# A minibinder for a Seriola interleukin

The target was an interleukin from Seriola: MEKFIWVAFWTVTLFTCLQANPIPIKESSIDLILNEVSCPSNSTFYTPPITTVGCIAAALECVMEELKGTAQEECEDPNARIEETVEFLEIQIQKLNITHASTNRSECDCETWSETPLSEFLKGTKFLLESYNLRNA

The starting binder had this sequence: SERVFRMLRMEAHRFVNHGDDPENRERIERQLRFLARRYAKENGLDAAEVFEVIEPLFERILAAVRAA

Computed backbone of the complex, before any changes:
Amino acid sequence: MEKFIWVAFWTVTLFTCLQANPIPIKESSIDLILNEVSCPSNSTFYTPPITTVGCIAAALECVMEELKGTAQEECEDPNARIEETVEFLEIQIQKLNITHASTNRSECDCETWSETPLSEFLKGTKFLLESYNLRNA
Amino acid sequence: SERVFRMLRMEAHRFVNHGDDPENRERIERQLRFLARRYAKENGLDAAEVFEVIEPLFERILAAVRAA
């Protein structure tokens, strides 16, 4: 009885931990930033490579800091879309840290990433999110 | 403070990558002041006082990045 209950409990817990929780990319406002935000041509952003899918929470923290720092300081954002994406990322990072996403990887040292203009940064971030969803579906 | 240190390290690497010229120095000062205002707001501190701490810390981090 106790062994069966523990096995059942462990099985449900493991299944829940393995269940994909897709990041709702359509709610991210990333496409709105792409369409509505303009930055100086020399503004650059550390852009997450696809290899950071294994440490996505840490990668998204860096993305969020780039948005809160460089993007908000240097870019024109008349409809406050950057704030929407920051709020979205805060929620997703919190969820990822709760649901066992790995967050302590040295390969997510953001200062080692390539720097790109805003458009490539946003498309790279979106591609990372899509890749995460596909691998954890 | 760990988050602030990470952000300063990111900015130091960016400064090295872009090179030491007047435009880049103006950009980095604006970024450090923006960081100082955010940190001061989050912690109930004076932004000018936070900047006085952050700026020399950034210079030490920058020296370490250049030495590597």

None of these binders was made or assayed, so every structure and binding effect is a prediction.

## The middle of binder helix 1

Round 1 made two substitutions in the binder, M7R and R14K. After them, it showed a large predicted gain in affinity over the starting design and became the template for further changes. M7 had simply rested against target E65. R7 kept that contact and added a salt bridge to target E66, with hydrogen bonds to T70 and the E65 backbone.

K14 retained the arginine's contacts with target T44, Y46 and E66, but traded a salt bridge to E115 for a hydrogen bond to T70. Gathering positive, hydrogen-bonding groups around target E66 and T70 plausibly helped, although neither substitution could be credited alone.

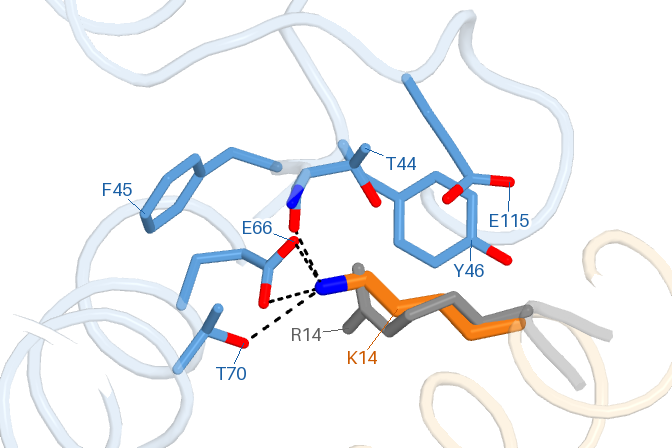
Binder R14K near target T44, Y46, E66, T70 and E115, with the old side chain gray, the new one orange and target residues blue. Throughout, dashed lines are the polar contacts of just the one model drawn; the text goes by what most predictions agree on, which may be fewer bonds.

## Charges at the edges of the site

Round 2 introduced R3E in helix 1 and R30L in helix 2. With the template as the baseline, the pair sharply lowered predicted affinity and was discarded. R3 had formed salt bridges with target E61 and E90, whereas E3 paired with target K68 but lay near the like-charged E65. L30 only grazed target E73, the former partner of R30. Both changes took positive charge away from an acidic surface, a likely reason for the loss.

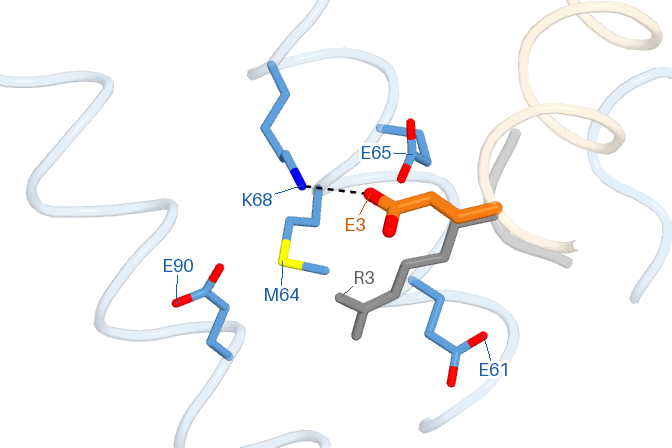
Binder R3E beside target E61, E65, K68 and E90.

Round 3 combined R9F in helix 1 with R38E in helix 2. The short version: much worse predicted binding, so the template stayed. F9 lay against target E111 but could not replace the arginine's salt bridge. R38 had paired with target E65 and hydrogen-bonded to the K68 backbone, while E38 found no lasting partner. Either loss could have contributed.

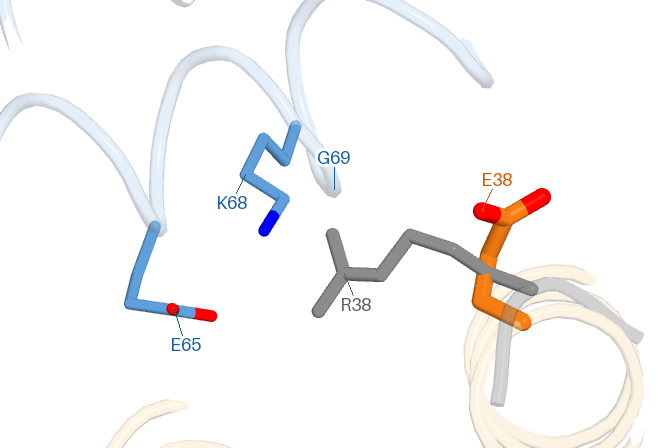
Binder R38E beside target E65, K68 and G69.

## The surface around target T70

Round 4 tried K14R together with F34L in helix 2. With these, the modelled binder appeared to bind far less tightly than the template, and neither was kept. R14 regained target E115 and gave up T70. The F34 ring had covered target G69, Q72 and E73, whereas the smaller leucine only brushed the surface. Binder Q31 also lost its hydrogen bond to target E74. Because both positions changed, this did not establish that lysine was better than arginine at 14.

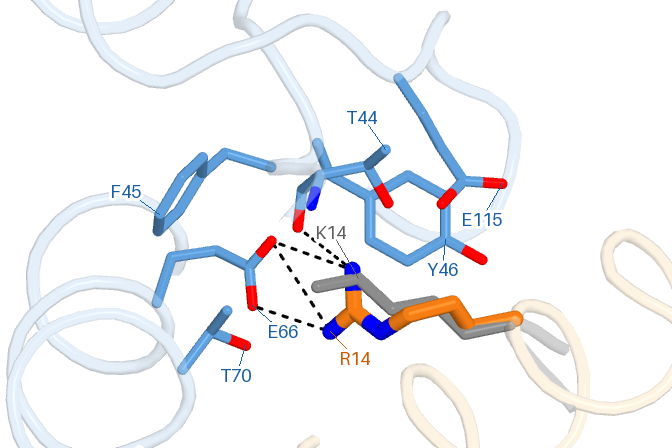
Binder K14R among target T44, Y46, E66, T70 and E115.

Round 5 made K14M alone. After it, the binder showed a large computed loss in affinity relative to the template, which was retained. The variant could not be placed reliably on the target. Methionine is about as long as lysine but lacks the charged amine that engaged target E66 and T70, suggesting that length alone was insufficient.

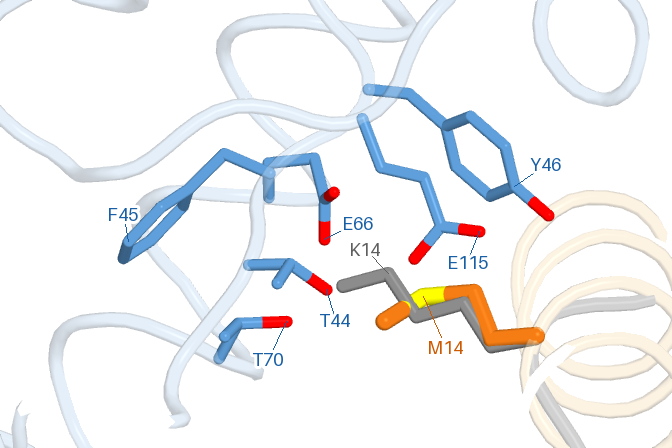
Binder K14M, laid onto the template's pose, near target T44, Y46, E66 and T70.

Round 6 tested Q31V in helix 2. Against the template, it greatly reduced predicted affinity and was dropped. Q31 had leaned on target E73 and hydrogen-bonded to E74, but the variant's binding position was uncertain. Valine is short, nonpolar and less suited to helices, any of which might have mattered.

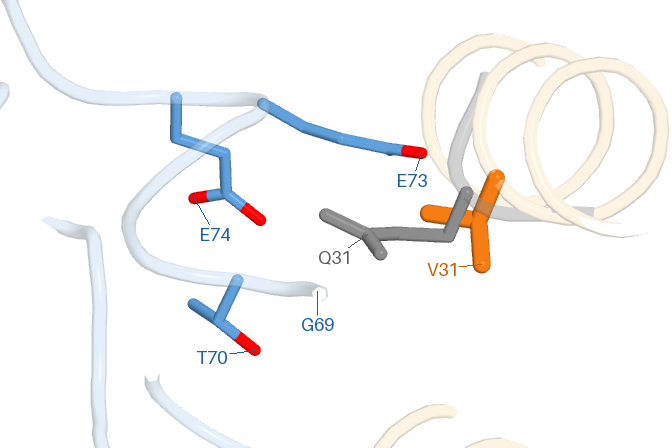
Binder Q31V beside target G69, T70, E73 and E74.

Round 7 tried Q31L at the same position. In short, predicted binding was far worse than the template's, and glutamine stayed. Leucine settled against target G69 and E73 but could not hydrogen-bond to E74. Elsewhere, binder R3 lost target E61 and E90, and binder E23 lost its hydrogen bond to target N42. Nonpolar contact seemed a poor exchange for the amide.

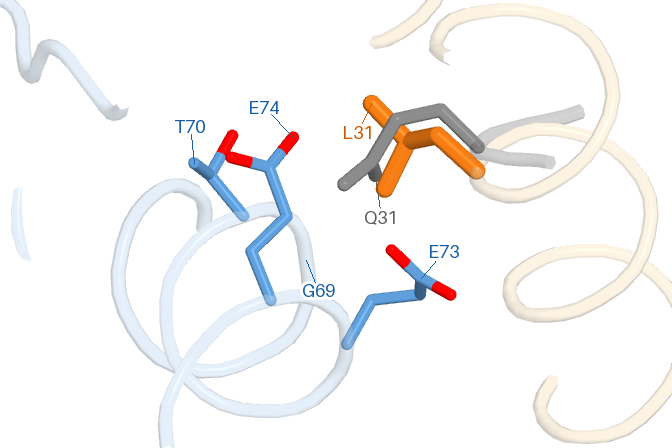
Binder Q31L beside target G69, T70, E73 and E74.

Round 8 paired K14V with R30Y. With both, the binder was predicted to hold the target far less tightly than the template did, and they were set aside. No dependable model of the complex emerged. Valine could not reproduce lysine's salt bridge to target E66, nor tyrosine arginine's to E73, but their separate costs were unknown.

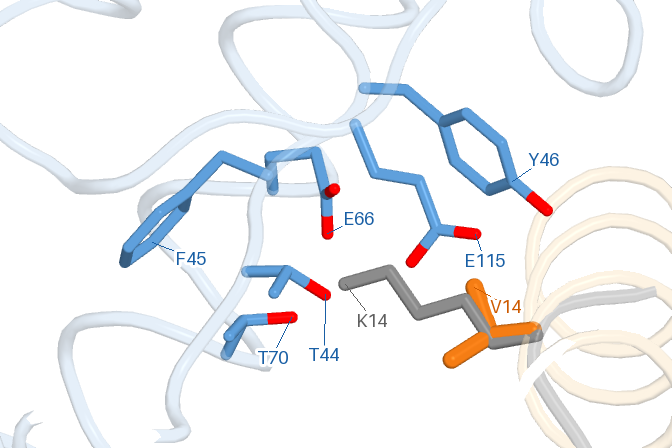
Binder K14V, laid onto the template's pose, near target T44, Y46, E66 and T70.

## Binder arginines facing target glutamates

Round 9 made R3L. After this substitution, predicted affinity fell far below the template's, so R3 remained. Leucine replaced the salt bridges to target E61 and E90 with glancing contact at E61 and E65. A new contact between binder R6 and target C62 evidently did not compensate. As round 2 had suggested, this acidic corner seemed to favor a positive side chain.

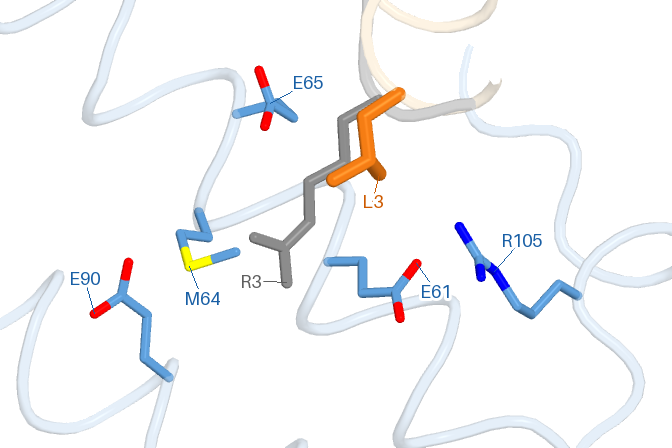
Binder R3L near target E61, M64, E65 and E90.

Round 10 introduced R7H. Taking the template as the baseline, it lowered computed affinity steeply and was not kept. R7 had engaged target E65, E66 and T70, whereas the variant gave no trustworthy arrangement to inspect. Histidine is shorter and mostly neutral, so it probably could not sustain that network.

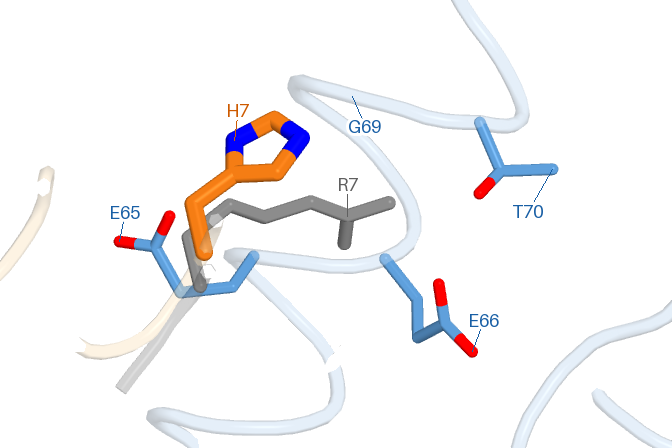
Binder R7H among target E65, E66, G69 and T70.

Round 11 tested R30K. The short version: predicted binding was much weaker than that of the template, which stood. Lysine preserved the charge, yet it only skimmed target E73, and the salt bridge disappeared. Binder H18 gained packing against target T44 without rescuing the design. Arginine's longer reach and broad guanidinium group may have mattered as well as its charge.

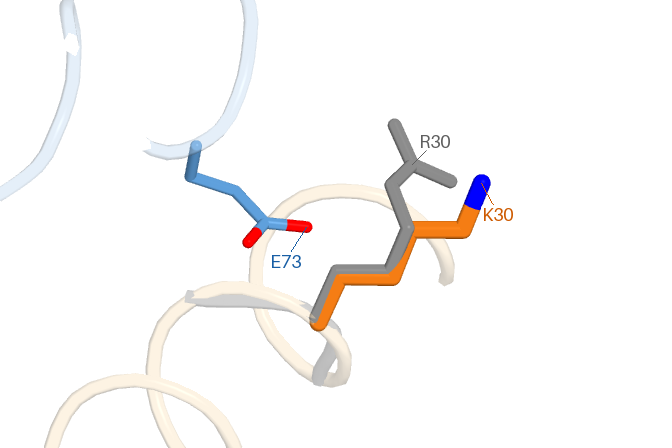
Binder R30K opposite target E73.

Round 12 tried R30H. With histidine, the modelled binder appeared to bind far less tightly than the template, so arginine was retained. H30 made only marginal contact with target E73 and formed no salt bridge. This fitted the idea that the position needed both length and positive charge, a combination that leucine and tyrosine had also lacked.

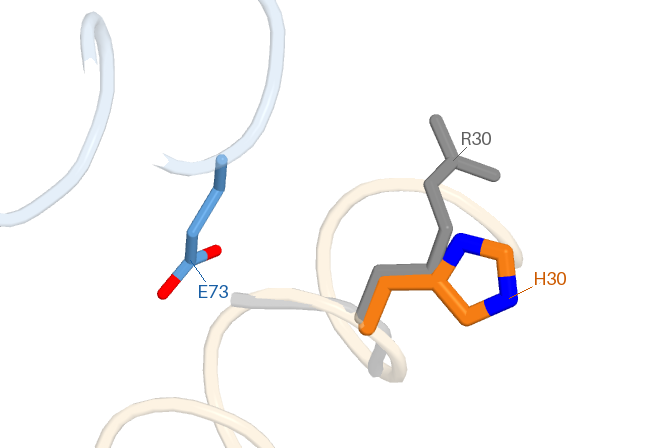
Binder R30H opposite target E73.

## Binder helix 1 along the target's loops

Round 13 made H18N. After it, the binder showed a predicted loss in affinity relative to the template, and H18 stayed. Histidine had hydrogen-bonded to target T44 and E115, while asparagine bonded to the backbone of target N42 instead. Other contacts shifted too: binder M10 gained a backbone hydrogen bond to target Y46, and binder R3 exchanged target E61 and E90 for E65. Histidine's link between separate loops was probably worth more than its replacement.

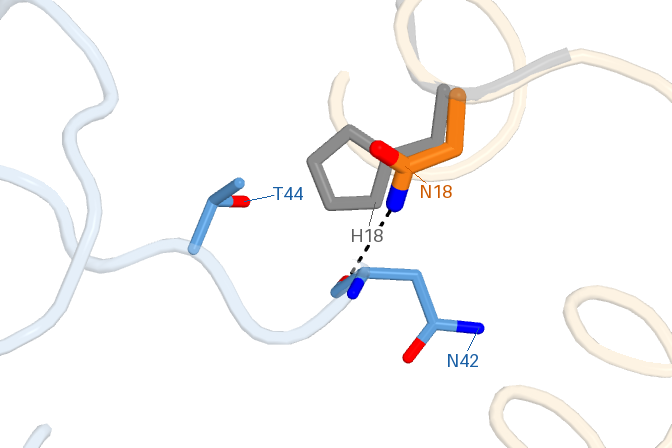
Binder H18N near target N42 and T44, with the old binder laid onto the new pose.

Round 14 combined N17F with R30K. Relative to the template, the pair greatly lowered expected affinity and was discarded. The bound arrangement was uncertain. Phenylalanine could not supply the hydrogen bond from N17 to target E115, but R30K had been very costly alone, so the effect of N17F remained unresolved.

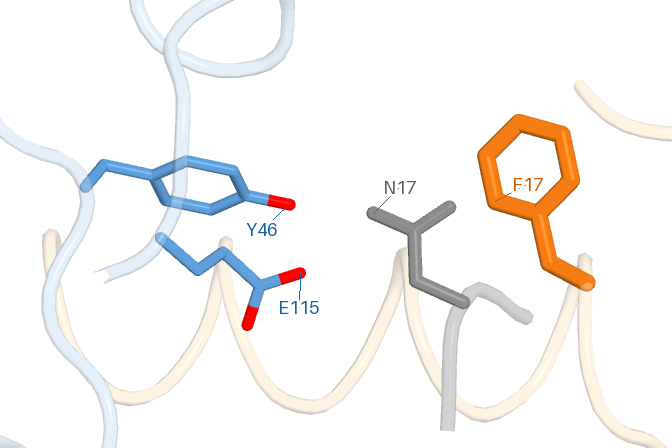
Binder N17F, laid onto the template's pose, near target Y46 and E115.

Round 15 tested M10F. In brief, binding was expected to be far worse, and the template was unchanged. M10 had nestled among target Y46, E65, E66 and C110, whereas the variant could not be positioned with confidence. A rigid ring may have been too bulky for a space that flexible methionine could fit.

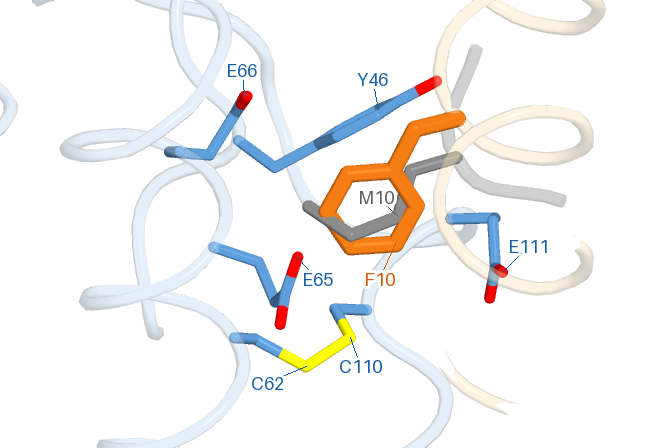
Binder M10F among target Y46, C62, E65, E66 and C110.

## Binder helix 2 beside target K68 to E74

Round 16 introduced R38Q. With it, the binder was predicted to bind more tightly, and this design became the new template. R38 had formed a salt bridge with target E65 but also held its positive charge close to target K68. Glutamine kept the hydrogen bond to the K68 backbone and added another to target Q72. Meanwhile, binder R7 exchanged its bond to the backbone of target E65 for a salt bridge with that residue.

A neutral amide plausibly relieved repulsion while preserving a hydrogen-bond donor. The glutamate tried in round 3 had offered no such donor.

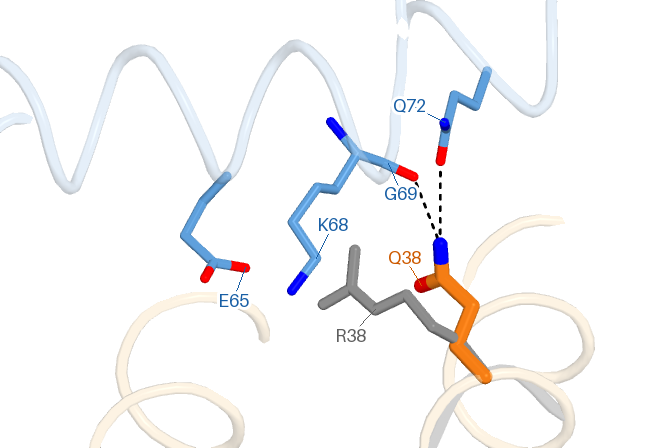
Binder R38Q beside target E65, K68, G69 and Q72.

Round 17 applied N17Q and Q31L. After both, the binder showed a large predicted drop in affinity from the new template, and neither was carried forward. N17 had hydrogen-bonded to target E115, and Q31 to target E74 and the G69 backbone. The variant's contacts could not be read reliably. Leucine's earlier result made it a plausible cause, leaving the longer amide at 17 unjudged.

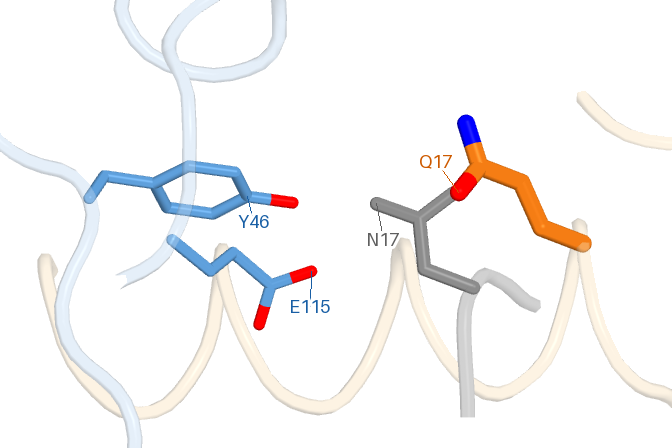
Binder N17Q, laid onto the template's pose, near target Y46 and E115.

Round 18 made Q31L alone. With the same template as the baseline, it sharply lowered computed affinity and was rejected. Again there was no reliable bound structure, but leucine's side chain could not have made glutamine's hydrogen bonds to target G69 and E74. Q31L was thus enough for a large predicted loss with either R38 or Q38 present.

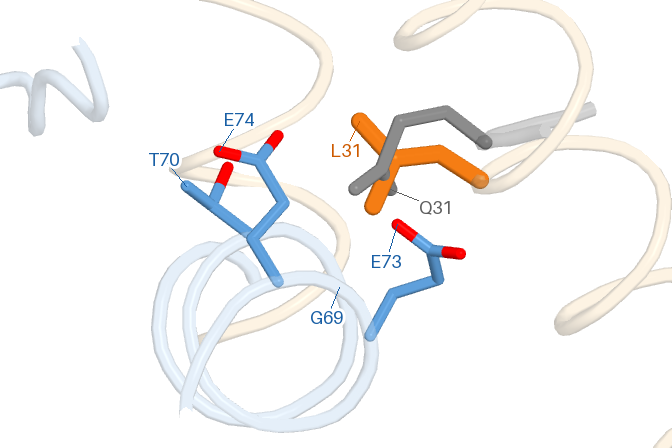
Binder Q31L, laid onto the template's pose, near target G69, T70, E73 and E74.

## The interface as a whole

The best design came from round 16. It carried M7R, R14K and R38Q, had a confidently modelled interface, and was predicted to bind far better than the start.

Its sequence was: SERVFRRLRMEAHKFVNHGDDPENRERIERQLRFLARQYAKENGLDAAEVFEVIEPLFERILAAVRAA

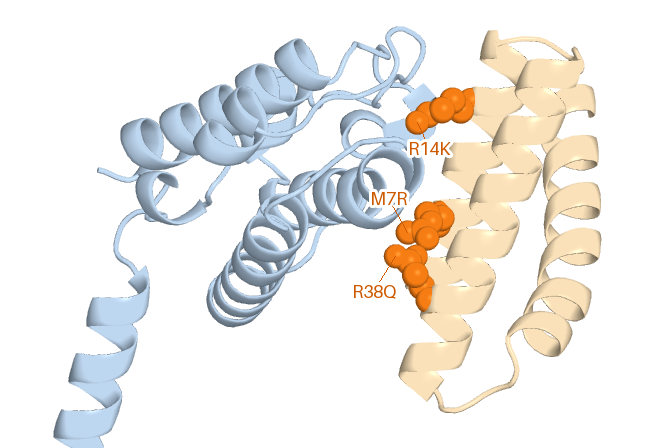
The final complex, with the target pale blue, the binder pale orange and side chains that differ from the start as orange spheres.

The predictions favored a binder that met this acidic surface with precisely placed positive groups: R3 at target E61 and E90, R7 at target E65, K14 at target E66 and T70, and R30 at target E73. Each suffered when replaced alone, and at position 30 even lysine fell short. Beside target K68, however, they favored neutral glutamine over arginine at binder position 38.

Among those charges, they favored flexible M10 against target Y46 and C110, H18 linking target T44 and E115, and the Q31 amide bonded to target G69 and E74. Binder R9, N17 and F34 also contacted the target, but were changed only alongside other positions, so their importance was less certain.

The changes to avoid, by these predictions, were nonpolar replacements at binder positions 3, 14 and 31, shorter side chains at 7, 18 and 30, and an aromatic ring at 10.